Side-chain swaps in an antibody Fv modelled against DNA primase

The target was DNA primase from Pseudomonadota, possibly a single domain of it: MNKSVNRFKSGFNAALLPSAAQYYRKQGLILKGGGEWKSAICPFHPDTKPSLRLRLDSGSFKCMACGAHGGDIVAFHMKRYNLDFVSAVKELGAWRHG

The starting Fv, numbered sequentially along its heavy (H:) and light (L:) chains, was: VH: QVQLVQSGAEVKKPGASVKVSCKASGYTGTPREISWVRQAPGQGLEWMGVIYNPRQIRYAQKLQGRVTMTTDTSTSTAYMELRSLRSDDTAVYYCARYGIYDMDVWGQGTTVTVSS VL: DIQMTQSPSSLSASVGDRVTITCRASEDIENDLSWYQQKPGKAPKLLIYAASRLKTGVPSRFSGSGSGTDFTLTISSLQPEDFATYYCQQDYDLTTFGQGTKLEIK

Folding the sequences together gives this model.
Amino acid sequence: MNKSVNRFKSGFNAALLPSAAQYYRKQGLILKGGGEWKSAICPFHPDTKPSLRLRLDSGSFKCMACGAHGGDIVAFHMKRYNLDFVSAVKELGAWRHG
Amino acid sequence: QVQLVQSGAEVKKPGASVKVSCKASGYTGTPREISWVRQAPGQGLEWMGVIYNPRQIRYAQKLQGRVTMTTDTSTSTAYMELRSLRSDDTAVYYCARYGIYDMDVWGQGTTVTVSS
Amino acid sequence: DIQMTQSPSSLSASVGDRVTITCRASEDIENDLSWYQQKPGKAPKLLIYAASRLKTGVPSRFSGSGSGTDFTLTISSLQPEDFATYYCQQDYDLTTFGQGTKLEIK
């Protein structure tokens, strides 16, 4: 069994997440490149080159300089703001019931 | 609870500068992006800019060259400095937390009066 | 810059009325539109984000709709505390506010 997934009671609803494109735009990232992987200045370390790679379909990201990485925008949000999962999804508008 | 507390009212002469502070409290993580908005008496809201981090700042084009936004992460304080003040810069200046909810937490406002 | 145009600039209504305020963007902003309420002497308060998502704690009589360029804020049964000025705001490219709609008691 996958113990990291909300098991019926958390109120997390992935359908309520913003799209990865919308999320990354609101992070103020200037996205470069026309392929599956876009490049941007990394917010996780002092970066002057577009060393962050990210996908707009999944939200997956990896910085080629500092190694920050994750599989989706929730992981990005957790790492960017040092939040646990429930706090991150609440901020992303994906938690039903307040 | 997140709160933003701004510095007190200021009276300035034309040509001077003003620096408004915005201290965040109630955070348990990394400091957040701060947007600045002003409102002249009897007028609507005017966006001034946003600071995403010390290296990534966006200013309203009208104010480019006259405004500087900074942060001090050790004190969780954001600053907005407006230079070469004119009488039409008289306004209430707000800071607001910026995020996916846009501006969901606002400071109380700082009145800046520019008069000769 | 993306210009935001609100209509009307002001309106008078009575408690219990249904009120509609519109906002038009000069270009397609998807659903990157928010609505704010401001009372005299107070900071603005976020009501609706992503065009139609109600901020936690905002009464359900407030609703938002629209996408692209045309957006609507609806208040279904006005209460005395709803008399205020309302602003739309786009966040698709930088930020711009509509000019505001003042809602007054009739």

All structures and outcomes here are predictions from a structural model, plausible but not verified by experiment.

The first design carried H:R58L in CDR-H2, where the arginine only grazed the target's Gly28 and Ile30 (target residues take no prefix). Swapped into the starting Fv, the initial template, leucine did not alter predicted binding, and the template stayed. H:Leu58 made no lasting contact, and H:Arg55 and H:Tyr101 left Pro46 and Gly93, respectively. In this pose the arginine apparently had little to lose.

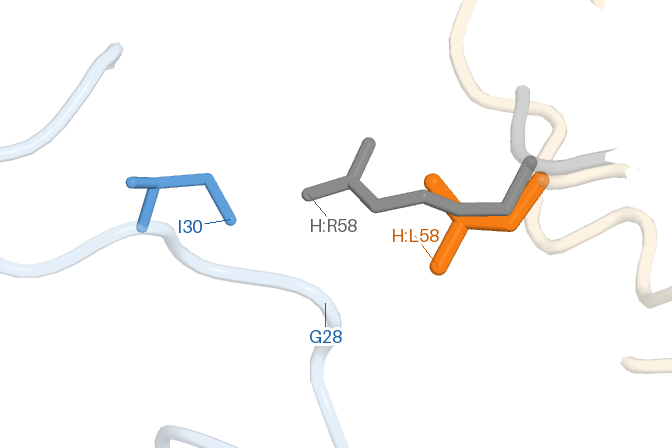
H:R58L beside Gly28 and Ile30, with the old side chain gray, the new one orange and target residues blue. Only one of the repeated predictions is pictured each time, with dashes for its possible hydrogen bonds; the text counts only contacts that most of the models share.

Next came H:P31I in CDR-H1, replacing a proline that brushed Tyr81. This variant's predicted binding was on par with the template's, and it was not kept. The isoleucine found no partner. Packing was gained on Leu16, Pro18 and Leu92, while the H:Glu33–Arg80 and H:Asp102–Lys26 salt bridges and H:Thr30's contact with Tyr81 went, so gains and losses may have cancelled.

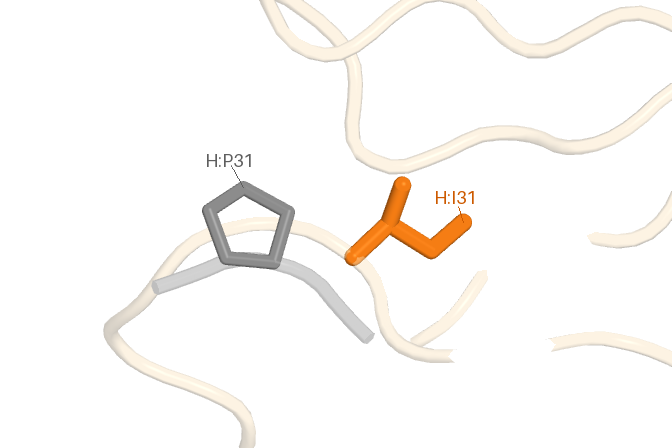
H:P31I, with no target residue near enough to draw.

In the same loop, H:G29L replaced a glycine that had no stable contact with the target. With leucine introduced, modelled binding held steady, and the template was unchanged. H:Leu29 did not engage the target either, and although some packing shifted elsewhere, the added bulk seemed to have nothing to rest against.

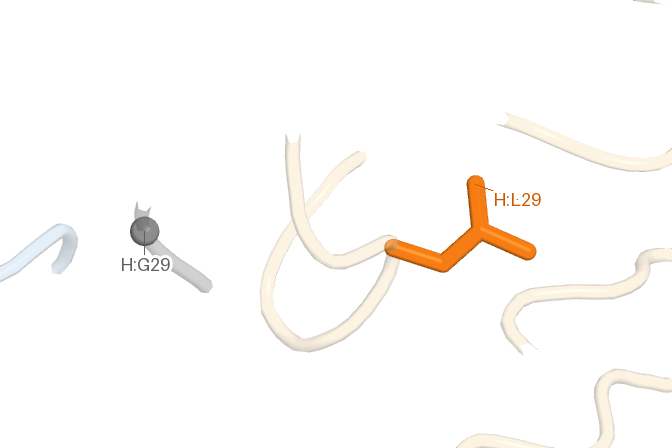
H:G29L, with the old binder laid onto the new pose and no target residue close enough to show.

H:R32N, also in CDR-H1, removed an arginine that lay against Tyr81 and formed a salt bridge with Glu91. The swap severely impaired predicted binding and was dropped. The complex could no longer be modelled with confidence, so no new contacts could be assigned. Short, neutral asparagine probably replaced neither the long surface that arginine offered the ring nor the charge it offered the carboxylate.

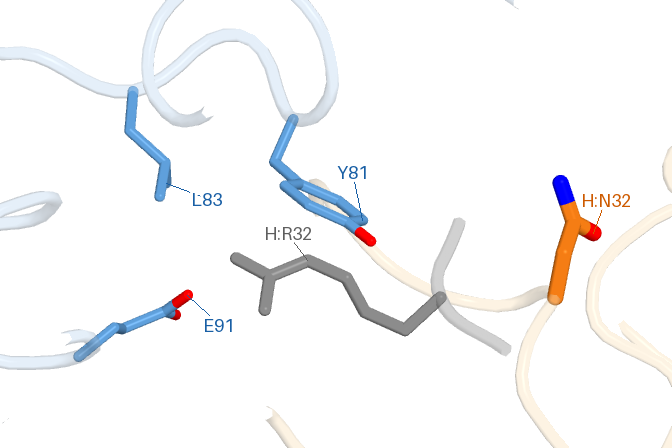
H:R32N with Tyr81, Leu83 and Glu91.

In CDR-L3, L:Y92G stripped away a ring that rested on Arg25. Computed binding for this design matched the template's, and it was not taken forward. The glycine only skimmed Arg25, but H:Tyr98 now packed against Lys26 and L:Arg53 against Leu16. The ring looked dispensable, perhaps because these contacts compensated and L:Glu30 and L:Asp32 still paired with Arg25.

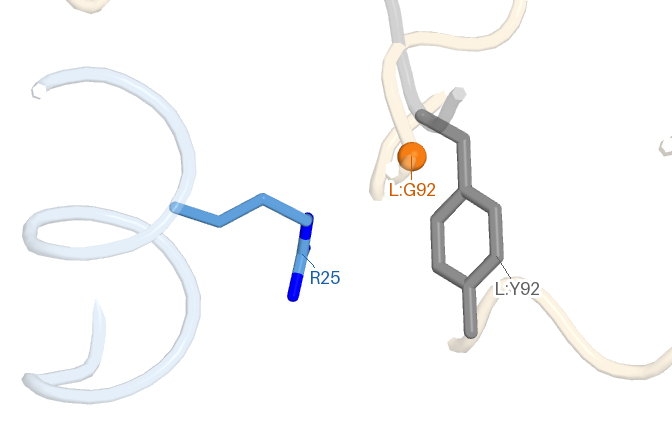
L:Y92G next to Arg25.

H:Q56N shortened a CDR-H2 glutamine that hydrogen-bonded to the backbone of Gly28. With asparagine in place, predicted binding improved, and this design became the template. The hydrogen bond survived, and H:Ile100 gained packing on Leu92. A shorter amide has less freedom to give up in making the same bond, which may have helped, though the contacts alone did not settle the reason.

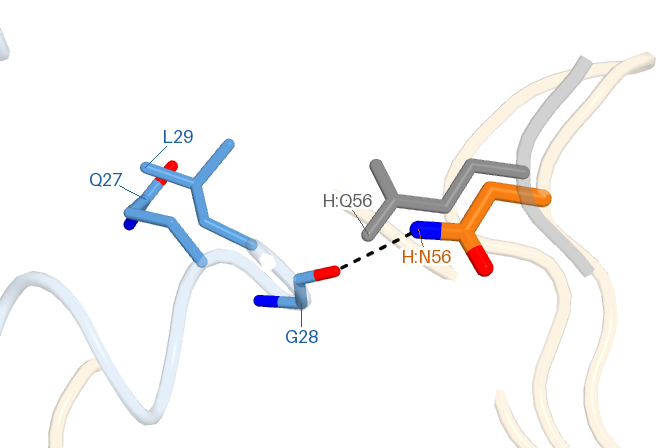
H:Q56N beside Gln27, Gly28 and Leu29.

H:R58T was made in this new template, where H:Arg58 hydrogen-bonded to the Gly28 backbone. The swap sharply weakened modelled binding and was discarded. Threonine made no persistent contact, and a main-chain hydrogen bond between H:Thr30 and Tyr81 also disappeared. Leucine had been tolerated here when the arginine merely grazed the target, so the cost probably reflected the bond it had since acquired, although threonine's β-branching could also have mattered.

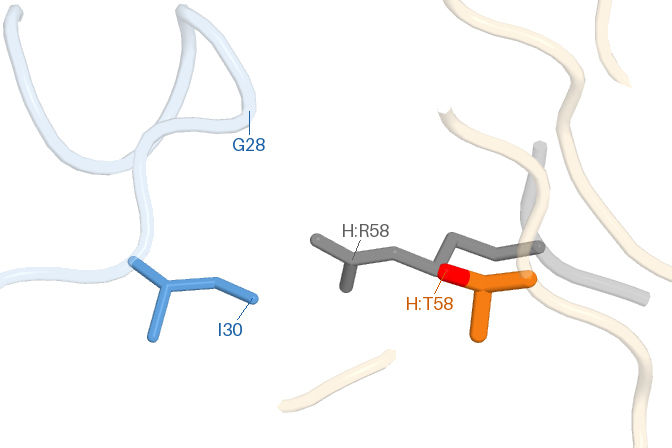
H:R58T with Gly28 and Ile30.

In CDR-H3, H:Y101W enlarged an aromatic residue that packed against Pro18. Predicted binding was stronger than the template's, and the swap was carried forward alongside H:Q56N. The tryptophan covered both Pro18 and Gln22 and hydrogen-bonded to the Leu92 backbone. H:Ile100 left Leu92, but new hydrogen bonds joined it to Lys26, L:Tyr92 to Arg25 and H:Arg55 to the Asp47 backbone. The indole likely suited this spot by combining a broad face with an NH donor.

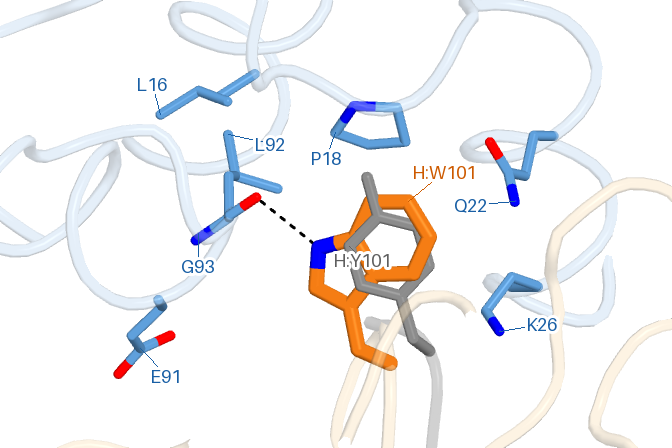
H:Y101W among Leu16, Pro18, Gln22, Lys26, Glu91, Leu92 and Gly93.

H:G99R put a long, basic side chain on a CDR-H3 glycine that had no regular target contact. Computed binding rose, and the arginine joined the template. It lay along Glu91 and formed a salt bridge with it, while H:Tyr98 gained a hydrogen bond to the Lys26 backbone and H:Ile100 packed on Gln27. The H:Thr30–Tyr81 main-chain bond was lost. The likeliest source of the gain was a positive charge brought within reach of the acid.

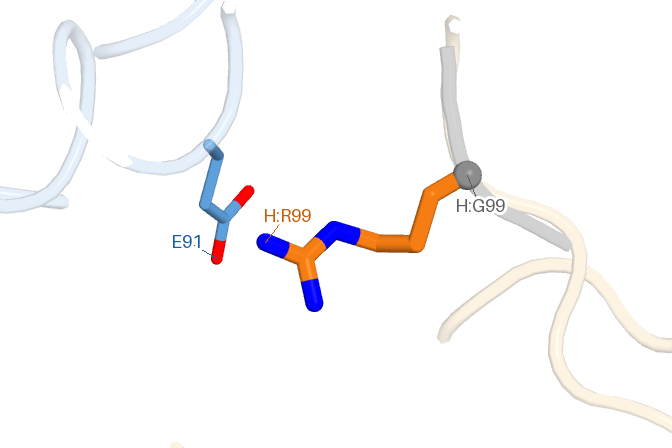
H:G99R with Glu91.

Back in CDR-H1, H:E33D shortened a glutamate that both packed against Tyr81 and hydrogen-bonded to it. The swap left predicted binding about where it was and was not adopted. Aspartate kept both interactions and added a salt bridge to Arg80, whose residue also gained hydrogen bonds with H:Arg32 and H:Tyr52. However, H:Arg32 gave up its salt bridge to Glu91 and came near Arg80's like charge, and H:Tyr98 lost its bond to Lys26. It looked like an even trade.

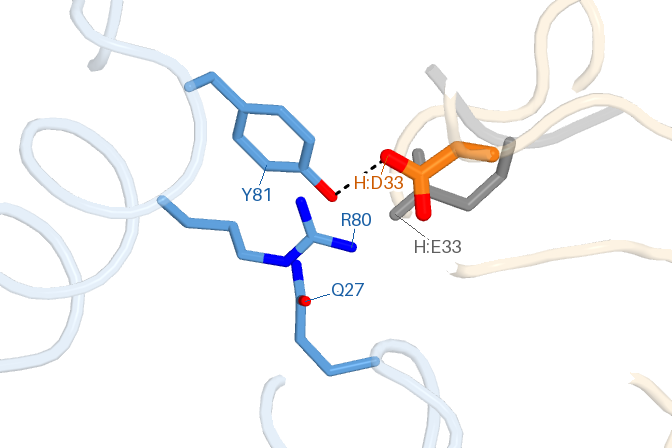
H:E33D beside Gln27, Arg80 and Tyr81.

H:W101L replaced the indole that spanned Pro18 and Gln22 and bonded to the Leu92 backbone. This design was predicted to bind more weakly than the template, so tryptophan stayed. Leucine retained only the Pro18 contact, and the H:Tyr98–Lys26 hydrogen bond and H:Arg99–Glu91 salt bridge were lost too. Like the earlier tyrosine, it missed Gln22 and Leu92, suggesting that hydrophobic contact with the proline was only part of what the site rewarded.

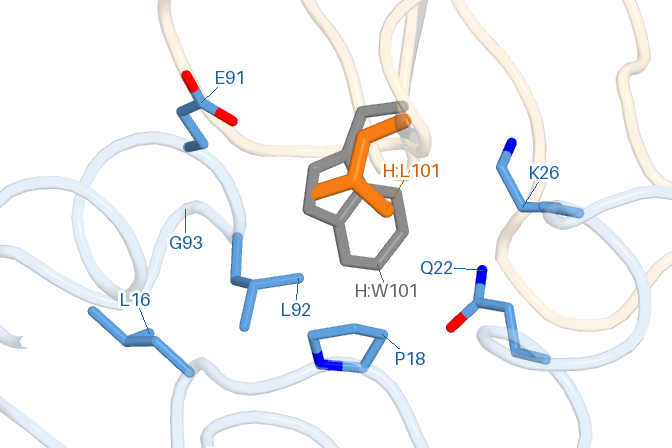
H:W101L surrounded by Leu16, Pro18, Gln22, Lys26, Glu91, Leu92 and Gly93.

H:R99E reversed the charge of the residue that lay along Glu91 and paired with it. With glutamate introduced, modelled binding declined steeply, and the design was set aside. The new carboxylate sat close to that of Glu91, and H:Ile100 lost its hold on Gln27. Together with the gain on going from glycine to arginine, this pointed to electrostatics, with attraction turned into repulsion.

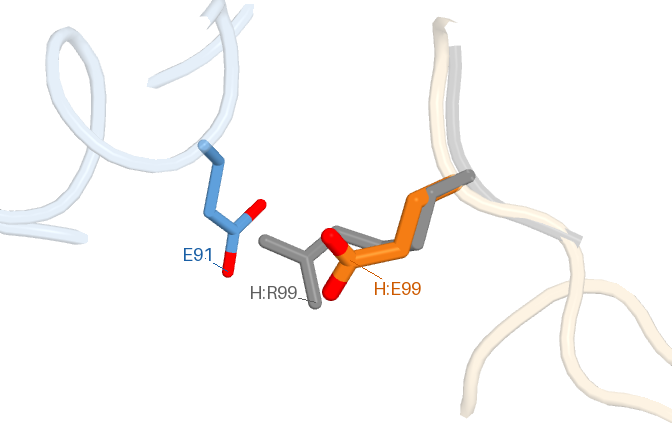
H:R99E with Glu91.

H:I100R changed the neighbouring isoleucine, which nestled against Tyr23, Lys26 and Gln27 and hydrogen-bonded to Lys26 through its main chain. The swap greatly impaired predicted binding and was not retained. Arginine packed on Tyr23 and Leu92 but lost Lys26 and Gln27, and H:Tyr98's bond to Lys26 went as well. A compact hydrophobe presumably fitted this helix face better than a long cation, especially so near a lysine.

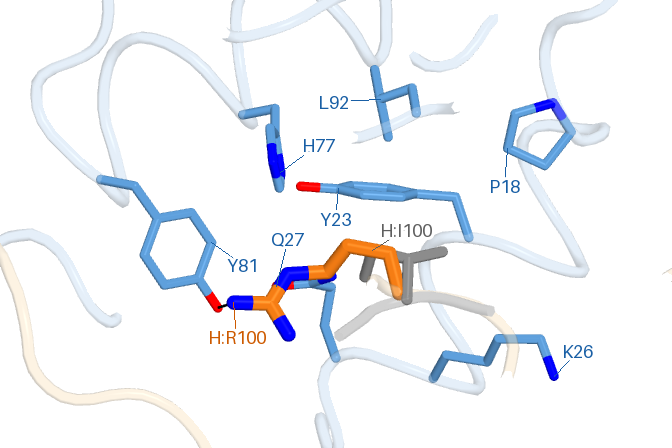
H:I100R among Pro18, Tyr23, Lys26, Gln27, His77, Tyr81 and Leu92.

In CDR-L2, L:K55Q neutralised a lysine with no sustained target contact. The variant's computed binding was level with the template's, which remained in place. Glutamine did not engage the target either, and no other contact changed, so this charge was probably too remote to matter.

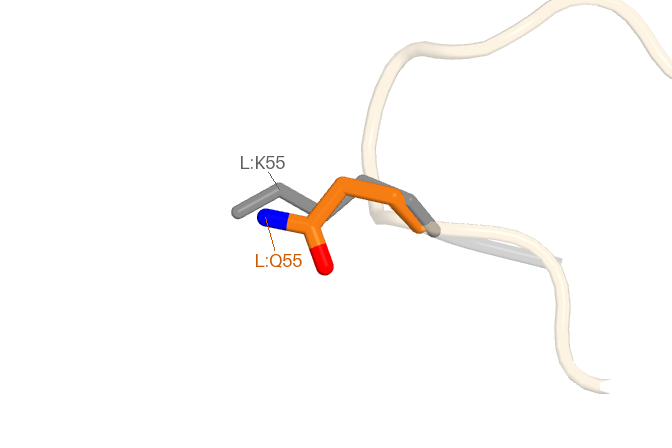
L:K55Q, with no target residue in drawing range.

H:T28V exchanged a hydroxyl for a methyl on a CDR-H1 threonine that had no consistent partner on the target. Predicted binding held steady, and the swap was not kept. Valine lightly touched Leu83 and Ser87, H:Arg32 packed on Leu83, L:Asp32 packed on Lys26, and the H:Thr30–Tyr81 main-chain bond returned. The loss of the H:Arg99–Glu91 salt bridge and of H:Ile100's packing on Gln27 may have offset these additions.

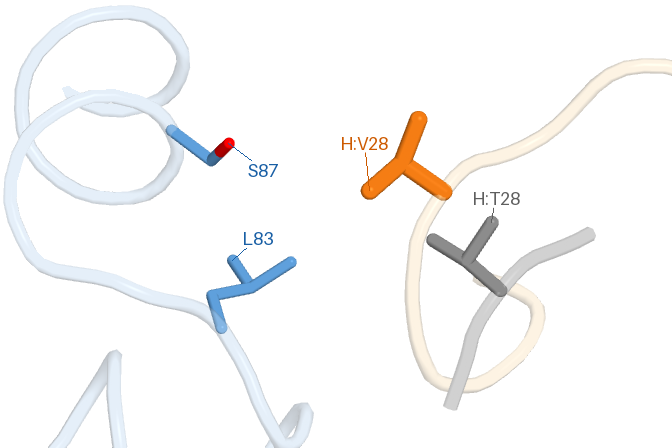
H:T28V near Leu83 and Ser87.

The best design overall combined H:Q56N, H:Y101W and H:G99R. It had a confidently modelled interface and was predicted to bind far better than the starting Fv.

Its sequence was: VH: QVQLVQSGAEVKKPGASVKVSCKASGYTGTPREISWVRQAPGQGLEWMGVIYNPRNIRYAQKLQGRVTMTTDTSTSTAYMELRSLRSDDTAVYYCARYRIWDMDVWGQGTTVTVSS VL: DIQMTQSPSSLSASVGDRVTITCRASEDIENDLSWYQQKPGKAPKLLIYAASRLKTGVPSRFSGSGSGTDFTLTISSLQPEDFATYYCQQDYDLTTFGQGTKLEIK

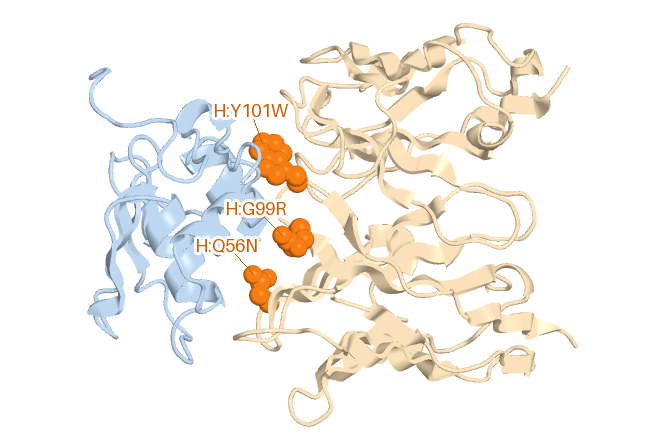
The final complex, with the target pale blue, the binder pale orange and the side chains that differ from the start as orange spheres.

The predictions favored a binder that answered each part of this target with its own chemistry. In CDR-H3, that meant arginine at H:99 facing Glu91, a compact hydrophobe at H:100 against Tyr23, Lys26 and Gln27, and tryptophan at H:101 to cover Pro18 and Gln22 while bonding to the Leu92 backbone. Around Tyr81, they favored arginine at H:32, which also reached Glu91, and accepted either acid at H:33. At the Gly28 backbone, asparagine did better than glutamine at H:56. The light chain's L:Glu30, L:Asp32 and L:Asp91 complemented the basic Arg25 and Lys26, although none of them was varied.

The swaps predicted to hurt, and so to be avoided, were an acid at H:99, arginine at H:100, leucine at H:101, asparagine at H:32, and threonine at H:58 once the arginine there was bonded to Gly28. Those tried at H:28, H:29, H:31, L:55 and L:92 made little difference. The modelled gains came from refining side chains already on the target, or from adding one that could reach a complementary charge.